# Side-chain replacements in a nanobody against acylphosphatase

The target was acylphosphatase from *Methanofollis*: MTGVHRIEMGVNGRVQGVGYRSFVAGCAARTGVSGYVRNLPDGTVEIVAEGDAADLATFLDAVEAQDEPVISVEGITISLTEPTGEFTGFDARFGDRKEEIFKRSMLALDLMKEVLKTEENLLAEQKKTNKLLEEILKIRQQ

The starting nanobody, numbered sequentially along its chain, was: DVQLVESGGGLVQPGGSLRLSCAASESISKIKVMAWYRQGPGEQRELVAVIMRSGFASYADSVKGRFTISRDNAKNMVYLLMSNLRPEDTAVYYCNRFSPEPWGQGTQVTVSS

Structure prediction before any mutation:
């Protein structure tokens, strides 16, 4: 029977400044794994988790955040390492507040660009729909 | 329950390659994490590779760059492609969910000069 396992993860995508660390901490609380999550300077998120295999499998599936509207996990790297037993709980680690605020501001701008692009696409589809309706009305008047 | 049957092991020389197969009795599309484990002579069973439902895969440091895990949902198969094999890769290899009970019989891989 396997005992405690340890995974070390690198997560890339839209995962900083979007509440991902708090999301991961919630996943850890539900599964009972111990460890930490923190943002790295290269834009990725580091997660270290220890627990039994079943808890870690549930945790791994959950941290993909597939149903979250803002969080977007694009890739996960996982290293399997020897457990250390160093953790008593799961810690969401935060870095420099100034850097965190800046990253959130830049992400908010990126998300606004996406919303504006979506609105442009919707307007284009509305124009297509209106043209089709006009053609239908012409046919019926004939 | 899903039954998992390992195959594809054998005797191979150092530097050689083998592809292990794991046949599932039911659809594997719902299984969150599939994994390969191994147990060498007198050793504890260790996790070798995992593949998530999404297709993301990860490996133990000792096999990284040499082993590739994959899954074929249409055939209900999980594979472990092993290349550049070393004597220390000699073990019984087991396929399982990341939560490892119960174990199958495994498939023996022997790497011998």
């Amino acid at each position: 029977m396997t005992g405690v396992h340890r995974i070390e993860m690198g997560v890339n995508g839209r995962v900083q400044g979007v509440g991902y660390r708090s999301f991961v901490a919630g996943c850890a609380a539900r599964t009972g794994v111990s460890g930490y999550v923190r943002n790295l300077p290269d834009g990725t998120v580091e997660i270290v988790a220890e627990g039994d295999a079943a808890d870690l499998a549930t945790f791994l599936d959950a941290v993909e955040a597939q149903d979250e509207p803002v969080i977007s996990v694009e890739g996960i790297t996982i290293s399997l390492t020897e457990p250390t037993g160093e953790f008593t709980g799961f810690d969401a680690r935060f870095g420099d507040r100034k850097e965190e605020i800046f990253k959130r501001s830049m992400l908010a701008l990126d998300l606004m660009k996406e919303v504006l692009k979506t609105e442009e696409n919707l307007l284009a589809e509305q124009k297509k729909t209106n043209k089709l309706l006009e053609e239908i009305l012409k046919i019926r008047q004939q | 329950d899903v039954q998992l049957v390992e195959s594809g092991g054998g005797l191979v020389q150092p530097g050689g390659s083998l592809r292990l197969s794991c046949a599932a009795s039911e659809s594997i599309s719902k299984i969150k994490v599939m994994a390969w484990y191994r147990q060498g002579p007198g050793e504890q069973r260790e996790l070798v590779a995992v593949i998530m439902r999404s297709g993301f895969a990860s490996y133990a440091d000792s096999v990284k760059g040499r082993f590739t895990i994959s899954r074929d949902n249409a055939k209900n198969m999980v594979y472990l492609l092993m290349s550049n094999l070393r004597p220390e890769d000699t073990a019984v290899y087991y396929c399982n969910r990341f939560s490892p009970e119960p174990w199958g019989q495994g498939t023996q891989v022997t790497v011998s000069s």

All structures and binding effects described here were computed rather than measured and, however plausible, remain predictions.

## CDR2 and its neighbouring loops

The first mutant carried Val33→Leu + Ser54→Gly + Glu101→Gln. In the starting design, which served as the parent, Val33 lay against target Ala57, Ser54 hydrogen-bonded to target Glu64, and Glu101 touched target Met1. Against the parent, the mutant lost heavily on predicted affinity. It had no reliable binding pose, so crowding by leucine and loss of the serine hydroxyl were only possible explanations.

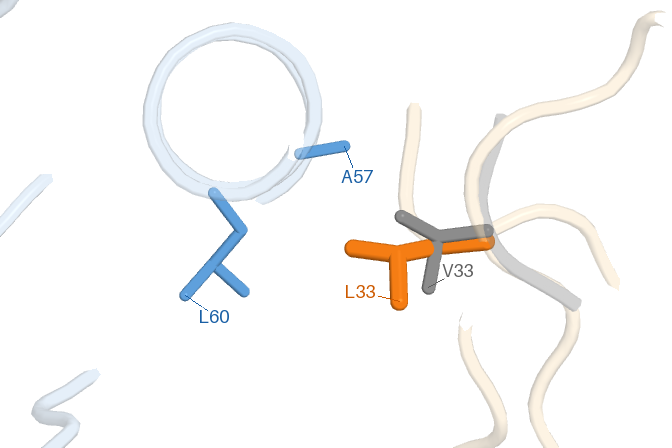
Val33→Leu beside target Ala57 and Leu60, with the old side chain gray, the new one orange and target residues blue. Throughout, dashed lines are the polar contacts of just the one model drawn; only those that persist from model to model count as bonds in the text.

Ser54→Thr + Phe56→Gly + Ser58→Tyr altered the serine bonded to target Glu64, the ring covering target Glu64 and Glu74 through Ile76, and the serine bonded to the backbone of target Ile78. In the model, these replacements appeared to leave the nanobody far worse at binding. No convincing complex emerged, perhaps because glycine removed packing surface while tyrosine added bulk against the target's strand.

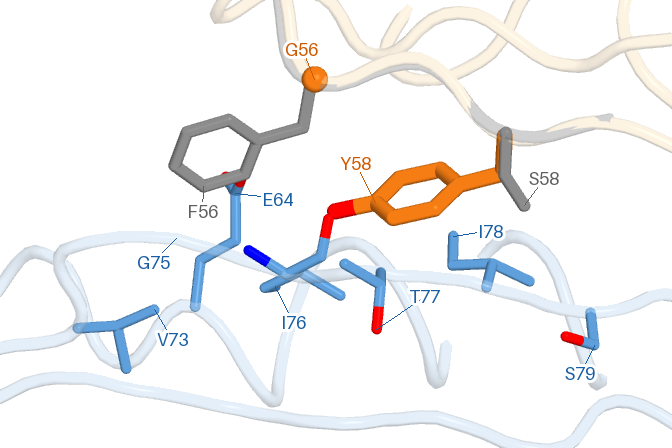
Phe56→Gly + Ser58→Tyr, laid onto the parent's pose, near target Glu64 and Val73 through Ser79.

Val50→Ser + Phe56→His changed a valine that grazed target Ile78, along with the same ring. With this pair installed, the nanobody was predicted to be an inferior binder. Its pose shifted, and His56 met target Val73 and Gly75 and hydrogen-bonded to the Glu74 backbone. These gains apparently did not repay lost packing, including that of Val33 on target Ala57 and Ser58 on target Ile78.

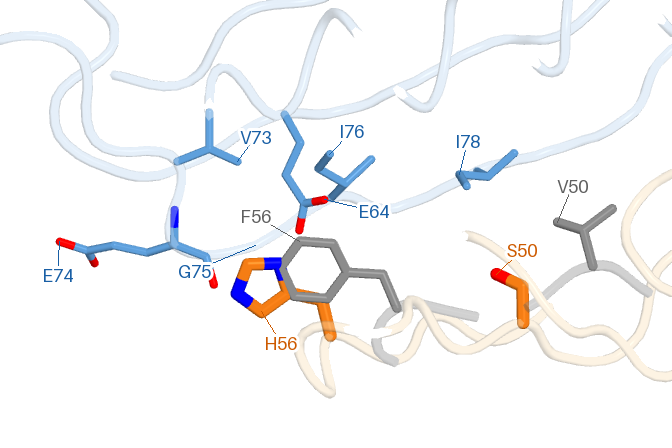
Val50→Ser + Phe56→His with target Glu64, Val73 through Ile76, and Ile78.

Arg53→Phe + Ser58→Tyr replaced the arginine salt-bridged to target Asp61 and the serine bonded to target Ile78. The mutant fell far behind the parent in computed affinity and could not be placed with confidence. Phenylalanine cannot form a salt bridge, and tyrosine may have been too large, but their effects were not separated.

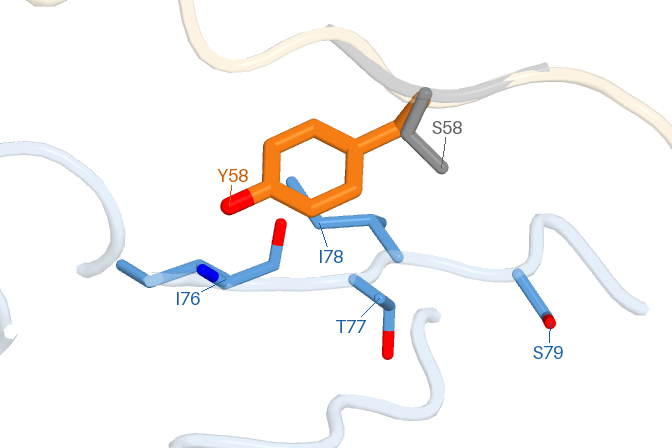
Ser58→Tyr, laid onto the parent's pose, beside target Ile76 through Ser79.

Phe56→Ala + Phe98→Met removed both the CDR2 ring over the target's strand and a CDR3 ring resting on target Ala53, Leu56 and Ala57. The pair appeared to weaken modelled binding. Ala56 reached only target Ile76, while Met98 touched target Ala53 and formed a backbone hydrogen bond with target Ala54. The reduced packing probably outweighed contacts gained elsewhere.

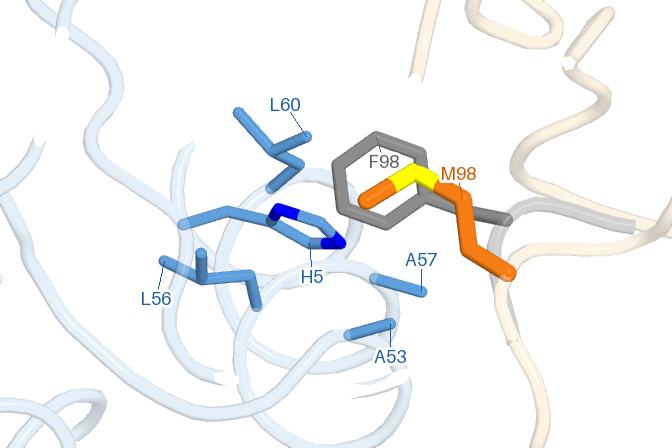
Phe98→Met among target His5, Ala53, Leu56, Ala57 and Leu60.

Lys32→Pro + Phe56→Leu exchanged a CDR1 lysine lying against target Asp61 and, again, the ring over the strand. So equipped, the nanobody was expected to be a superior binder, and it became the parent. Pro32 kept the Asp61 contact, the new leucine covered target Glu64, Gly75 and Ile76, and Ser58 gained a hydrogen bond to the backbone of target Ile76. Proline may have stiffened its loop, or leucine may have let CDR2 settle closer.

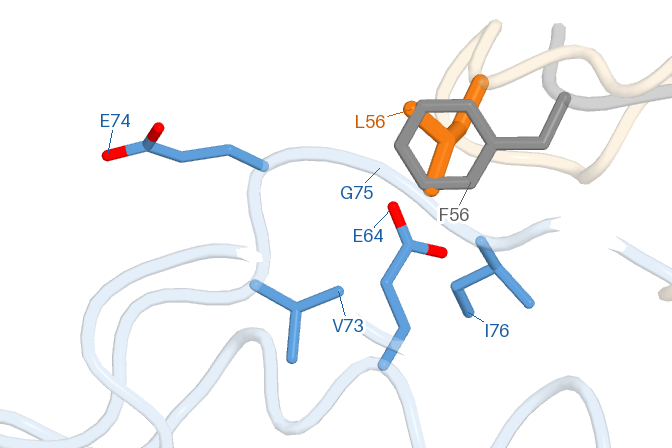
Phe56→Leu against target Glu64 and Val73 through Ile76.

## Side chains facing the target's helix

Phe98→Ile + Ser99→Asp replaced a ring that now touched target Ile7, Ala57 and Leu60, and a serine that brushed target Ala53. The mutant roughly tied with the parent on predicted affinity and was not retained. Both new residues only skimmed target Ala53, so the contacts did not explain why losing the ring cost so little.

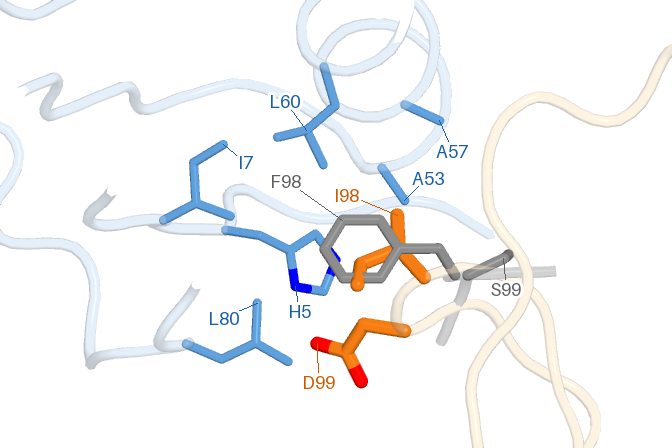
Phe98→Ile + Ser99→Asp near target Ile7, Ala53, Ala57 and Leu60.

In Ile28→Leu + Met52→Leu + Arg97→Asn, only the methionine had steady partners, target Leu60, Glu64 and Ile76. In the model, the combination left the nanobody far better at binding, and it became the parent. Leu52 kept the same partners, and neither Leu28 nor Asn97 made steady contact. Elsewhere, Pro32 gained packing on target Ala57, Tyr37 on target Leu80, and Ser58 on target Ile76. Better seating of the loops was a plausible cause, although no single replacement could be credited.

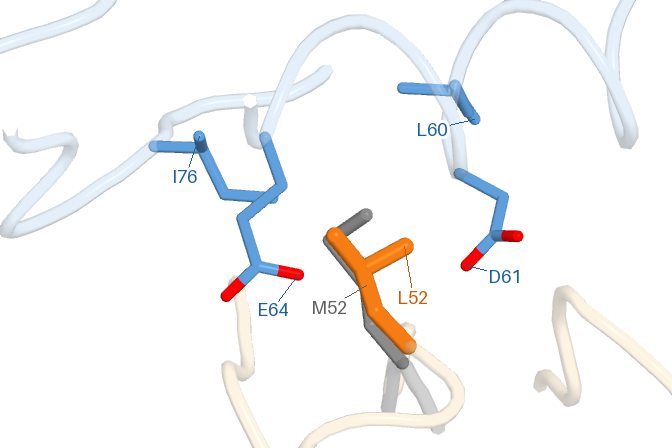
Met52→Leu with target Leu60, Asp61, Glu64 and Ile76.

## The target's strand and the helix beside it

Leu56→Arg + Ala57→Thr changed the binder leucine resting on target Glu64 and Ile76, and the adjacent alanine, which grazed that isoleucine. With both installed, the nanobody was predicted to bind less well. Arg56 formed a salt bridge with target Glu64 and hydrogen bonds to the backbone of target Val73 and Glu74, but Leu52 and Ser58 lost their packing on target Ile76. Polar bonds must compete with water and may have been worth less than that packing.

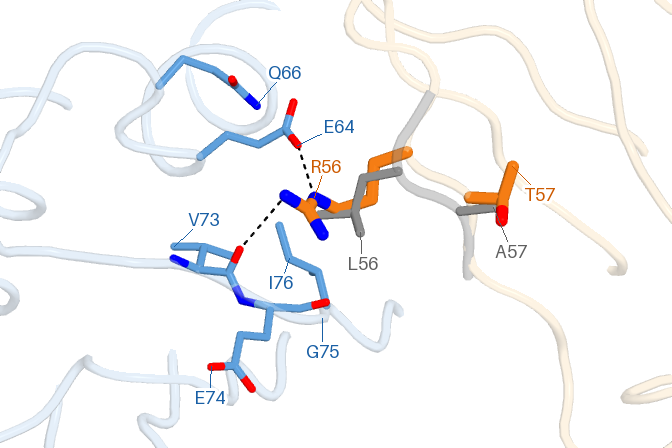
Leu56→Arg + Ala57→Thr near target Glu64, Val73, Glu74 and Ile76.

Val33→Ile + Ser54→Leu + Leu56→Arg combined that arginine with replacements of the valine against target Ala57 and Leu60 and the serine bonded to target Glu64. The mutant lost to the parent by a wide margin in computed affinity. No dependable pose was found; added bulk and the missing hydroxyl could both have contributed.

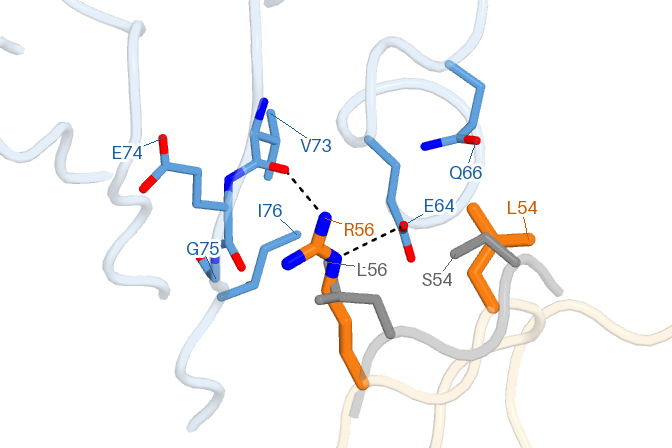
Ser54→Leu + Leu56→Arg near target Glu64, Gln66 and Val73 through Ile76.

Pro32→Asn + Phe98→Asn replaced the proline against target Ala57 and Asp61 and the ring against target Val4, Ala57 and Leu60. The pair appeared to make modelled binding much worse. The pose was uncertain, but polar amides probably suited this largely nonpolar patch poorly.

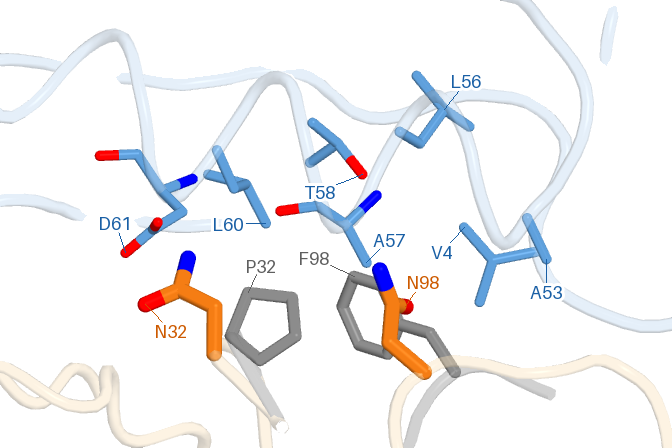
Pro32→Asn + Phe98→Asn, laid onto the parent's pose, near target Val4, Ala57, Leu60 and Asp61.

Leu56→Phe + Phe98→Ser restored the original ring where leucine met target Glu64 and Ile76, and removed the ring facing the helix. The result was predicted to be a far inferior binder, with no well-defined pose. Because the starting design had accommodated Phe56, the small, polar Ser98 was the likelier cause, though it was never tested alone.

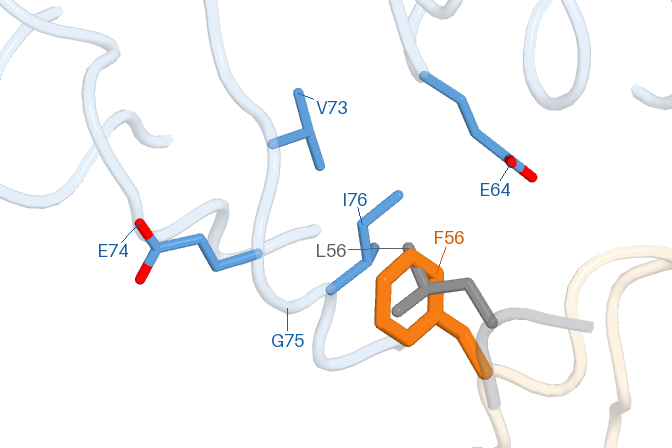
Leu56→Phe beside target Glu64 and Val73 through Ile76.

Ser29→Ala + Ala57→Thr changed a serine with no lasting target contact and the binder alanine at the edge of target Ile76. Against the parent, this mutant lost on predicted affinity. Neither position gained a contact, yet Leu52 came away from target Glu64 and Ile76, and Ser58 stopped packing on the latter. Both Thr57 mutants shared the Ile76 losses, suggesting that the branched side chain disturbed CDR2.

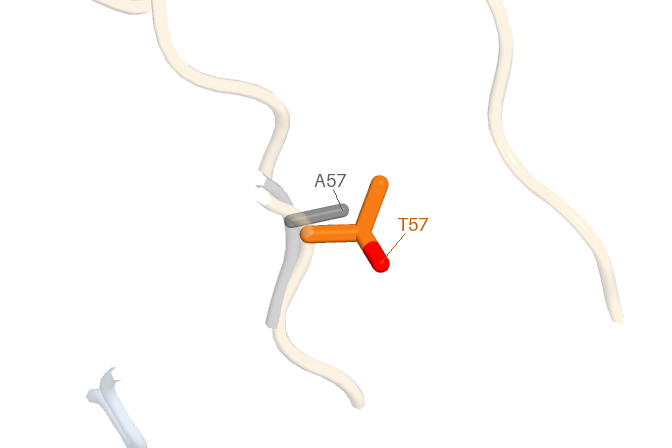
Ala57→Thr in the nanobody, with no target residue near enough to be drawn.

Arg53→Lys + Leu56→Arg exchanged the partner of target Asp61 and the leucine over target Glu64 and Ile76. In the model, the nanobody became far worse at binding. Lys53 kept the salt bridge and Arg56 repeated its earlier polar bonds, but Leu52 and Ser58 again lost packing on target Ile76, and Phe98 left target Val4. Charge pairing seemed a poor substitute for close fit.

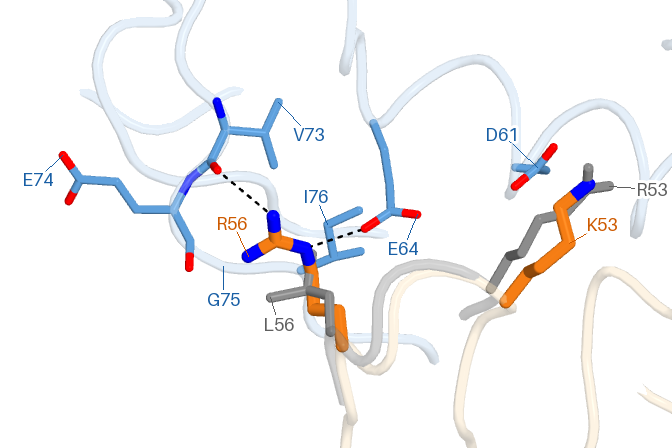
Arg53→Lys + Leu56→Arg with target Asp61, Glu64 and Val73 through Ile76.

Pro32→Asn + Ser54→Glu + Leu56→Ile altered the proline on the target's helix and the serine and leucine that met target Glu64. With these installed, the nanobody was expected to be a much poorer binder. In a shifted pose, Asn32 hydrogen-bonded to target Asp61, Ile56 scarcely reached the strand, and Leu52 lost target Glu64 and Ile76. Glu54 lay close to target Glu64, so repulsion between like charges may have contributed.

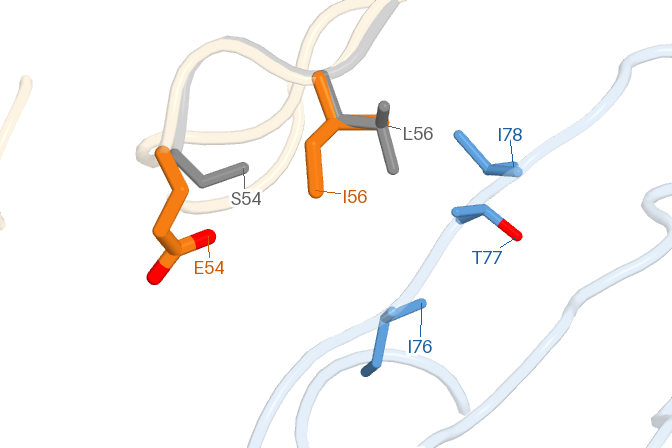
Ser54→Glu + Leu56→Ile, with the parent laid onto the new pose, near target Ile76, Thr77 and Ile78.

## CDR3 at the rim

Ser99→Glu + Pro100→Gln replaced a serine that had no steady partner and a proline touching target Thr2. The mutant beat the parent on predicted affinity and was carried forward. Glu99 hydrogen-bonded to target His5 and lay against it and target Leu80, while Gln100 met target Ala53 and Ala54. Phe98 traded target Val4 for Ile7, and Tyr37 left target Leu80. The longer side chains probably helped by reaching more of the surface, although their contributions were not separated.

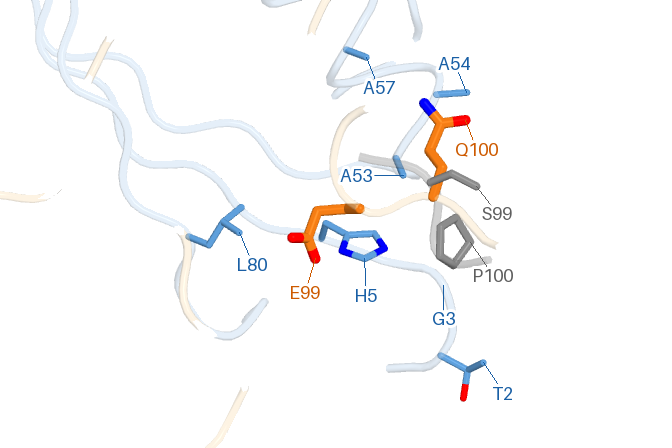
Ser99→Glu + Pro100→Gln near target Thr2, His5, Ala53, Ala54 and Leu80.

## The interface as a whole

This last mutant was the best design, with a confidently modelled interface and far better predicted binding than the start. It carried Ile28→Leu + Lys32→Pro + Met52→Leu + Phe56→Leu + Arg97→Asn + Ser99→Glu + Pro100→Gln.

Its sequence was: DVQLVESGGGLVQPGGSLRLSCAASESLSKIPVMAWYRQGPGEQRELVAVILRSGLASYADSVKGRFTISRDNAKNMVYLLMSNLRPEDTAVYYCNNFEQEPWGQGTQVTVSS

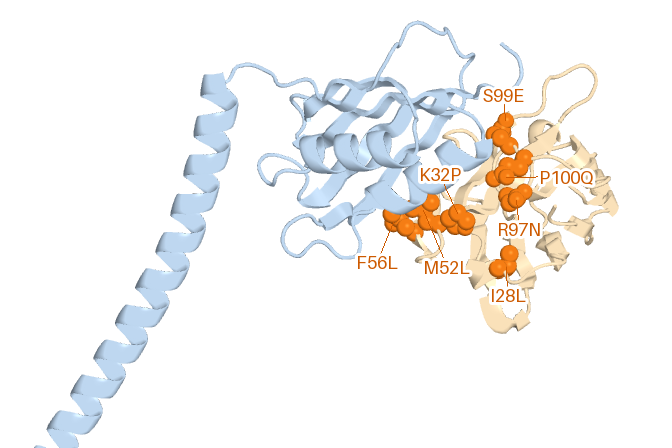
The final complex, with the target pale blue, the nanobody pale orange and side chains that differ from the start shown as orange spheres.

The predictions favored nonpolar packing on two target surfaces. Binder Pro32, Val33 and Phe98 covered the helix around target Ala57 and Leu60, while binder Leu47, Val50, Leu52 and Leu56 lined the strand bearing target Ile76, Ile78 and Leu80. The favored polar anchors were Arg53 for target Asp61, a small hydrogen-bond donor at position 54 for target Glu64, and Ser58 for the strand's backbone. At the rim, the longer polar pair Glu99 and Gln100 was preferred.

The predictions disfavored combinations that put small polar residues at binder position 98, tyrosine at 58, threonine at 57, an acid at 54 or arginine at 56. Above all, they favored keeping CDR2 snug against target Ile76 over adding polar bonds at the expense of that fit.